# Substitutions in a nanobody against a Listeria helix-turn-helix protein

The surface covered by this nanobody was a patch of helices and a short connecting loop, with a mixture of nonpolar, polar and charged side chains. It belonged to the helix-turn-helix conjugative transposon-like domain-containing protein from Listeria.

Target sequence, possibly a single domain of the protein: MSKGKYIHFDTLVSAKTGDIVAIQDILNQFRGYIISRSLRTAYRPDGSLYQYIDTDVQHKMETDLIEAIYKFEIR

Starting nanobody, 116 residues: EVQLVESGGGLVQPGRSLTLSCAASGFTVSNAIVGWYRQAPGKQRELVAAIAGDSTRYADSVKGRFTISRDNAKNSIYLQMNSLRPEDTALYYCAAYDFSTSNRYWGQGTQVTVSS

This is the structural model for those sequences.
């Protein structure tokens, strides 16, 4: 079973009500995935490579996740 | 450095209105999830209202009576409380999750007491 890949039902229900604690918990569970998709590679002036986090991509993914939580219908 | 300062609480009669204010410093409310919580003596803290992105959410017990709003120019959050009931008596505090720091912040609270 993958660590942090499951959102508990109670946490999702609380997050849909706007509970900041529950929303933070979900964002933390997806943080590794969000960061991995936000990494960019660039060159230093000496030609060496380095990685950095594109914070615009990170914030976009975080807001998209929150909007998905709000739109999710519990059936 | 981060502060959330609530104001506007007080003693009011049932059926009256109050407006709570929360002034934020050290982060930008437009880049945060913001909300109001309340805790009455002997009860667990409960969410009252929240803003995340373009969405607002309300506890069932306050829907239609309370309105949350945000003023990005003043970096402030408000709670308009109408048709107040004795059951609304609680310490009200604002909270925020700031995306830029990934931190959650709490205010000190402002007391609202509704009694005849």
């Amino acid at each position: 079973m993958s660590k942090g890949k499951y959102i508990h039902f109670d946490t999702l229900v609380s997050a849909k009500t706007g509970d900041i604690v529950a929303i933070q918990d979900i964002l933390n569970q997806f943080r590794g995935y969000i960061i991995s998709r936000s990494l960019r590679t660039a060159y230093r002036p000496d030609g060496s490579l380095y990685q950095y986090i594109d914070t615009d991509v990170q914030h976009k993914m975080e807001t998209d996740l929150i909007e998905a939580i709000y739109k999710f219908e519990i059936r | 450095e981060v502060q959330l300062v609530e104001s506007g609480g007080g003693l009011v009669q049932p059926g009256r209105s109050l407006t709570l204010s929360c002034a934020a410093s050290g982060f930008t409310v437009s880049n945060a999830i913001v909300g109001w919580y309340r805790q009455a003596p002997g009860k667990q803290r409960e969410l009252v209202a929240a803003i995340a992105g373009d969405s607002t959410r309300y506890a069932d017990s306050v829907k239609g009576r309370f309105t949350i709003s945000r003023d990005n120019a003043k970096n402030s959050i408000y709670l308009q409380m109408n048709s107040l009931r004795p059951e609304d008596t609680a310490l009200y505090y604002c909270a925020a999750y700031d995306f830029s720091t990934s931190n959650r912040y709490w205010g000190q609270g402002t007391q609202v007491t509704v009694s005849s």

All structures here were computed rather than measured, and every verdict on binding is a prediction drawn from a modeled interface. Each step modified the baseline, meaning the best design so far, and was compared with it. Residues are numbered sequentially along each chain, not by an antibody convention.

## Step 1: A50Q

The binder bearing A50Q was predicted to underperform the baseline. The substitution replaced a methyl group in CDR2 with a longer, polar amide. Neither the starting design nor the variant could be placed reliably on the target, so no contacts explained the loss.

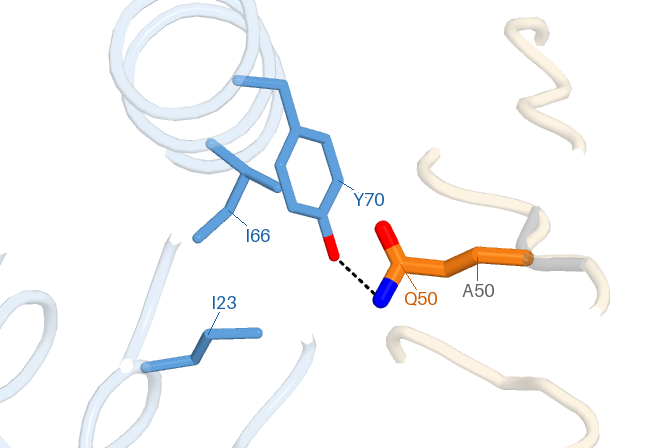
A50Q near target I23, I66 and Y70, with the old binder laid onto the new pose; close-ups show the old side chain in gray, the new one in orange and target residues in blue. The close-ups each come from a single predicted structure, whose polar contacts are dashed; the description keeps to bonds found in a majority of the models.

## Step 2: Y97I

Y97I gave a binder likely looser than the baseline. This CDR3 position stayed hydrophobic but lost its ring and hydroxyl. Either might have mattered, though the binding geometry was too uncertain to tell.

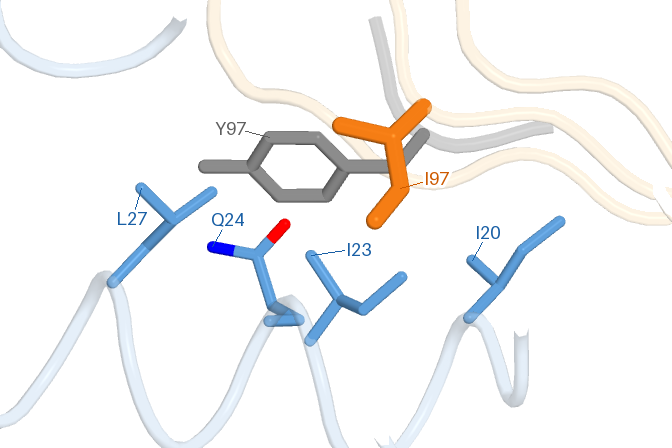
Y97I with target I20, I23, Q24 and L27.

## Step 3: Y97W

The binder was modified through Y97W, and its predicted affinity fell. Tryptophan offered a larger ring system in place of the phenol. No dependable complex emerged, but the result suggested that aromatic character alone was insufficient here.

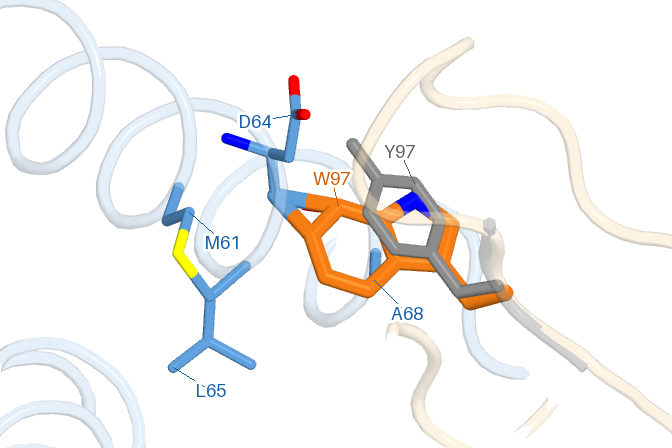
Y97W near target M61, D64 and L65, with the old binder laid onto the new pose.

## Step 4: F99K/S100Q

With F99K/S100Q, the design likely ranked below the baseline as a binder. CDR3 traded a hydrophobic ring for a flexible positive side chain, and a small hydroxyl for a longer amide. The interface remained undefined, and neither substitution could be blamed individually.

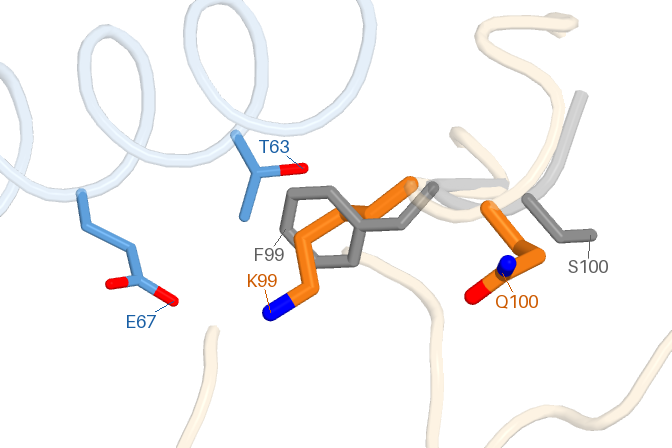
F99K/S100Q near target T63 and E67, with the old binder laid onto the new pose.

## Step 5: R57L

In silico, R57L lowered affinity for the target. Leucine removed the charge and hydrogen-bond donors from this CDR2 side chain. Without a trustworthy placement, the cost could not be traced to a target partner.

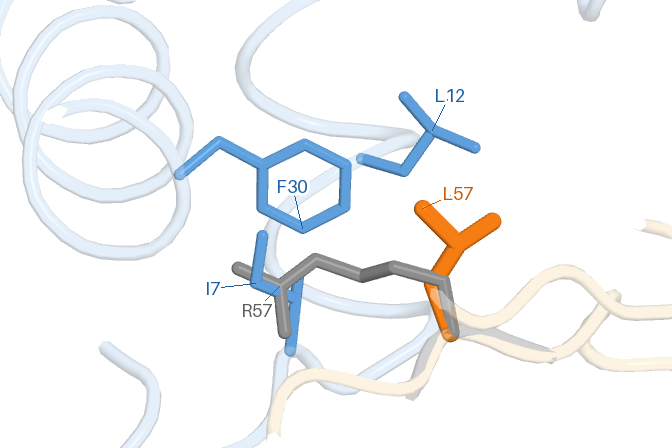
R57L near target I7, L12 and F30, with the old binder laid onto the new pose.

## Step 6: S100A

The binder bearing S100A was predicted to perform like the baseline. With the hydroxyl removed, this CDR3 residue rested against target Y33, whereas the serine had no assignable contacts. The contact brought no evident advantage, and serine was kept.

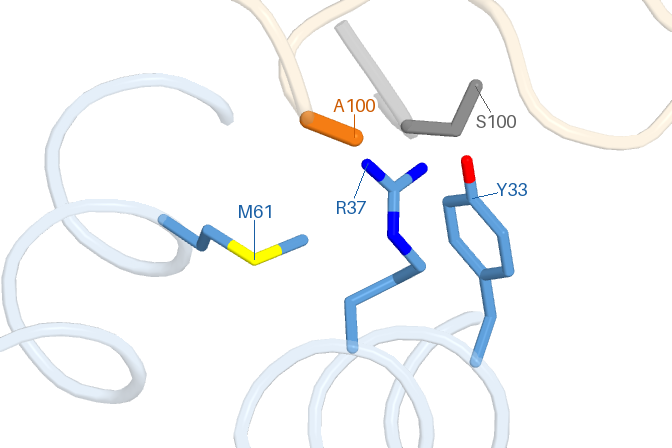
S100A near target Y33, R37 and M61, with the old binder laid onto the new pose.

## Step 7: R57Y

R57Y produced a binder likely looser than the baseline. Its position on the target was unresolved. Tyrosine can form hydrogen bonds that leucine cannot, yet both fell short, hinting that arginine's reach or charge was useful in CDR2.

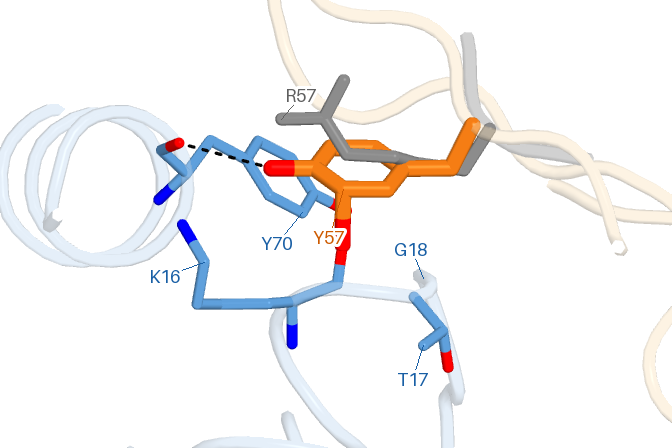
R57Y with target K16, T17, G18 and Y70.

## Step 8: Y97T

Y97T was introduced, and computed affinity fell, again without interpretable contacts. Threonine retained a hydroxyl, but on a short, branched side chain. Taken with isoleucine and tryptophan, it suggested that this CDR3 position favored tyrosine's particular size and shape.

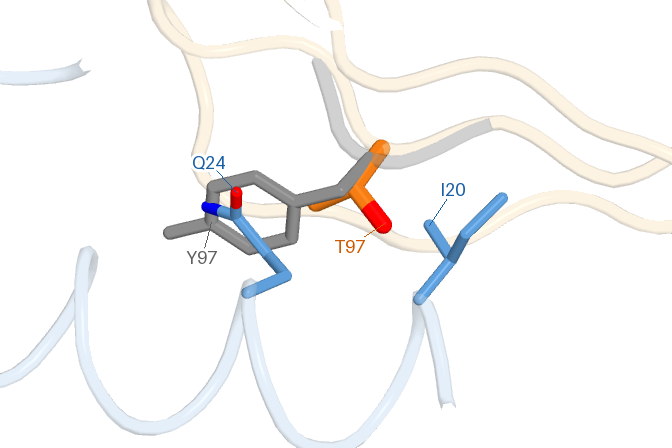
Y97T near target I20 and Q24, with the old binder laid onto the new pose.

## Step 9: R57T/F99H

With R57T/F99H, the binder likely ranked below the baseline. The CDR2 arginine became short and neutral, while the CDR3 ring became smaller and more polar. The loss echoed earlier steps at both positions, but there was no settled interface to explain it.

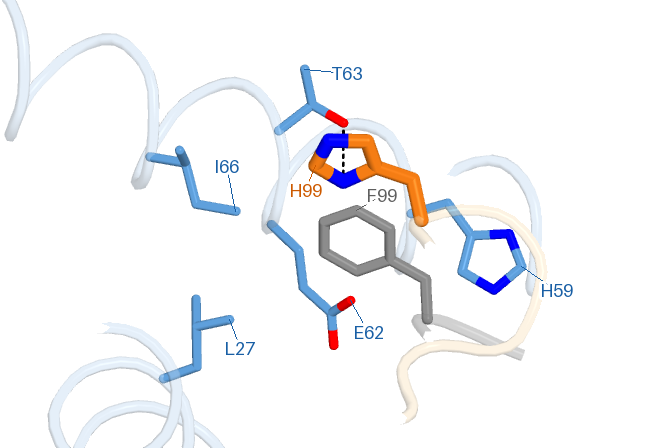
F99H with target L27, H59, E62, T63 and I66.

## Step 10: I33M/R104A

In silico, I33M/R104A reduced affinity. Flexible methionine replaced a branched residue in CDR1, and alanine removed a long, charged side chain from CDR3. The complex stayed uncertain, and in such a pair one substitution can mask the effect of the other.

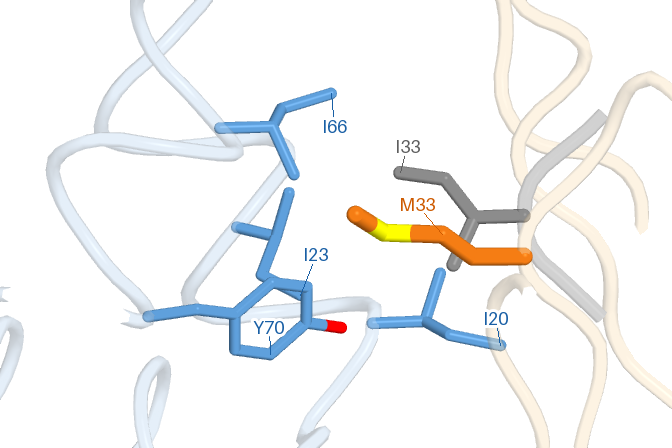
I33M with target I20, I23, I66 and Y70.

## Step 11: G35R

The binder bearing G35R underperformed the baseline in the prediction. A bulky, charged residue at the end of CDR1 may have been hard to accommodate where glycine had needed no room, although no reliable contacts supported that inference.

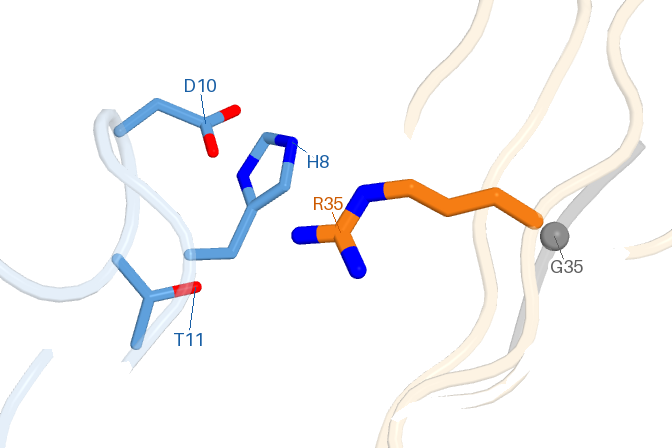
G35R near target H8, D10 and T11, with the old binder laid onto the new pose.

## Step 12: A96W

A96W left the binder likely looser than the baseline, which was still the starting design. A large indole at the base of CDR3 could have crowded the loop, but the binding arrangement was too doubtful to show it.

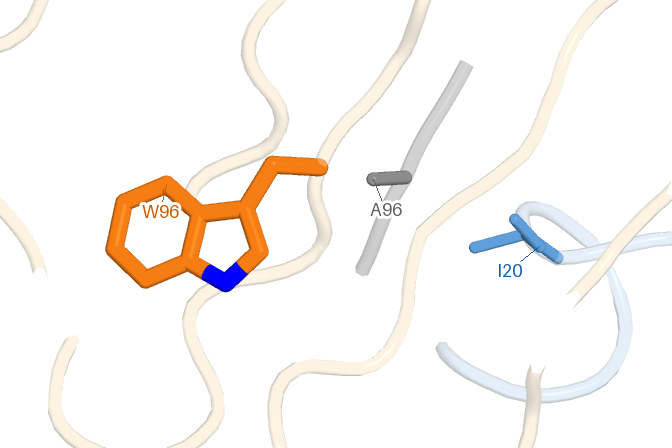
A96W with target I20.

## Step 13: S102R

The binder was modified through S102R, and its predicted affinity rose. Where the serine design had lacked a dependable placement, the new CDR3 arginine lay against target R31 and Q58, hydrogen-bonded to Q58 and formed a salt bridge with target E62.

Arginine can carry a positive charge to a carboxylate far beyond serine's reach, and its guanidinium group can also donate hydrogen bonds to a neighboring amide. These interactions plausibly anchored CDR3 and helped define the binder's orientation. S102R was carried forward as the new baseline.

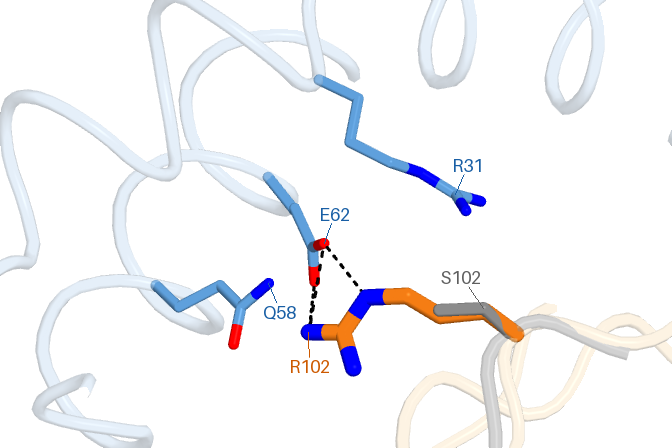
S102R with target R31, Q58 and E62.

## Step 14: I33S/F99K

With I33S/F99K, the design likely ranked far below the baseline as a binder. Beforehand, I33 in CDR1 had nestled against target I20, I23 and I66, while F99 in CDR3 had covered target H59, E62 and I66. Afterward, the binder could no longer be positioned with confidence.

Serine was probably too small and polar for a cluster of isoleucines. Lysine might seem a match for target E62, but it could hardly reproduce the flat, nonpolar face of a ring. Lost hydrophobic packing was a reasonable explanation, with each substitution's share unknown.

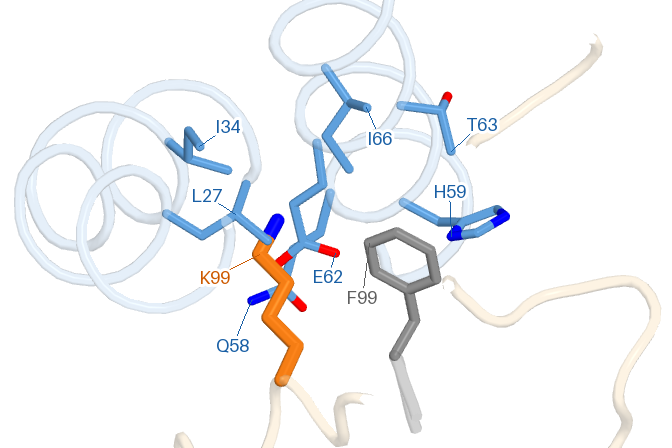
F99K near target H59, E62, T63 and I66, with the variant laid onto the earlier design's pose.

## Step 15: R104T

In silico, R104T raised affinity for the target. The CDR3 arginine had lain across target I20 and V21 and hydrogen-bonded to target Q24. Threonine kept a hydrogen bond to Q24 but gave up the packing, and binder L47 in the framework lost its contact with target T17.

The contacts alone therefore did not explain the gain. Possibly a short, neutral residue satisfied Q24 without holding a flexible, charged chain against nonpolar surface. R104T joined S102R in the baseline.

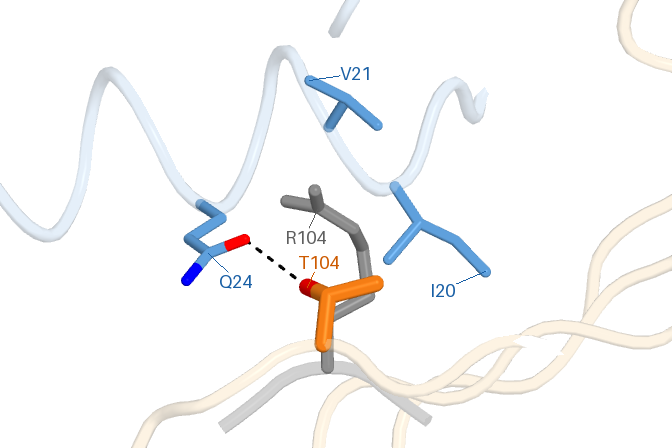
R104T with target I20, V21 and Q24.

## Step 16: A52F/T101S

The binder bearing A52F/T101S was predicted to outperform the baseline. In CDR2, A52 had reached only target Y70, whereas F52 spread across target T63, I66 and Y70. Binder F99 also gained a contact with target T63. Position 101 in CDR3 had no persistent target partner as either threonine or serine.

A phenyl ring suits such a stretch of aliphatic and aromatic surface, so broader packing was a plausible cause. However, T101S could have altered the loop's shape, and neither substitution was tested alone. Both were carried forward.

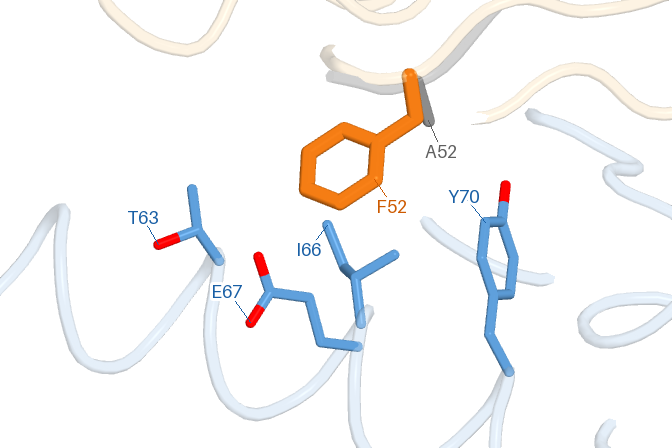
A52F with target T63, I66, E67 and Y70.

## Step 17: S55I

S55I gave a binder likely looser than the baseline. Serine and isoleucine at this CDR2 position both leaned on target Y70, and binder I33 picked up a contact with target I66, so the contacts offered no clear reason for the decline. A branched, nonpolar side chain may have fitted the loop less comfortably. Serine stayed.

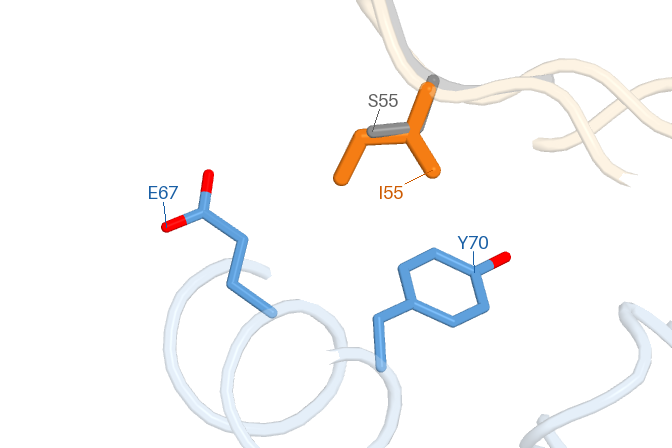
S55I with target E67 and Y70.

## Step 18: T104I

T104I was introduced, and predicted affinity held about steady. The CDR3 threonine's hydrogen bond to target Q24 gave way to packing against target I20, V21 and Q24, an apparently even trade. This fitted the idea that shedding arginine's length or charge had mattered more than acquiring a hydroxyl. The baseline kept T104.

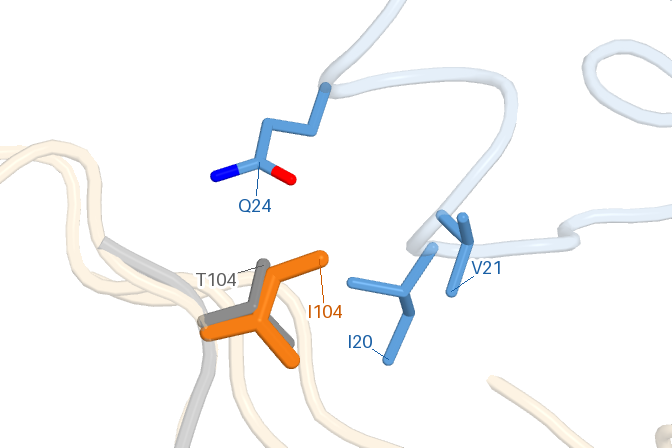
T104I with target I20, V21 and Q24.

## Step 19: Y97Q

With Y97Q, the binder likely ranked far below the baseline. The CDR3 tyrosine had pressed against target Q24 and L27, and the glutamine variant had no reliable placement. A flexible amide probably could not replace the ring's broad contact with that helix, consistent with the earlier losses for isoleucine, tryptophan and threonine. Tyrosine was retained.

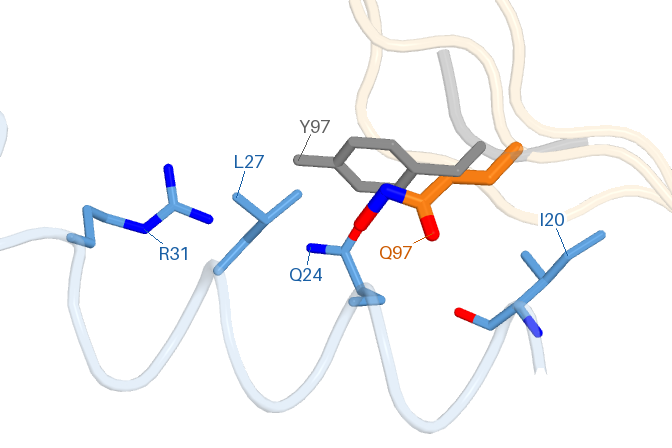
Y97Q with target I20, Q24, L27 and R31.

## The resulting design: A52F/T101S/S102R/R104T

The best design overall was the baseline established in step 16. It was predicted to bind far better than the start, and its interface was modeled with moderate confidence.

Final sequence: EVQLVESGGGLVQPGRSLTLSCAASGFTVSNAIVGWYRQAPGKQRELVAAIFGDSTRYADSVKGRFTISRDNAKNSIYLQMNSLRPEDTALYYCAAYDFSSRNTYWGQGTQVTVSS

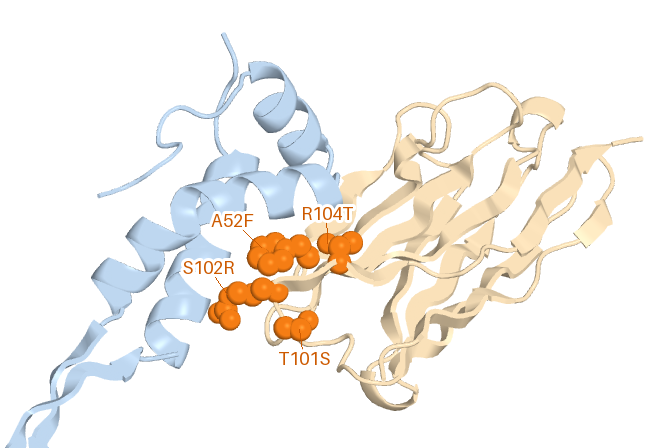
The whole final complex, with the target in pale blue, the binder in pale orange and the side chains of A52F/T101S/S102R/R104T as orange spheres.

## What this target wants from a binder

The predictions favored nonpolar side chains over the target's helices. Binder I33 met target I20 and I23, binder F99 covered target H59, T63 and I66, and binder F52, introduced together with S101, spanned target T63, I66 and Y70. At binder position 97, tyrosine lay against target Q24 and L27 and outranked every alternative tried.

Around that packing, they favored well-placed polar groups. Binder R102 paired with target E62 and hydrogen-bonded to Q58, while its backbone bonded to target Q24. Binder R57 bonded to the backbone of target K16 and lay along T17, G18 and Y70. At binder position 104, neutral threonine and isoleucine served about equally.

Untested framework residues completed the modeled interface. Binder Y37 hydrogen-bonded to target D19 and the backbone of I20, and binder L47 and W106 touched target G18 and V21, respectively.

The predictions argued against replacing binder Y97 or R57, against the larger residues tried at binder G35, A50, S55 and A96, and, on the evidence of paired substitutions only, against making binder I33 or F99 polar.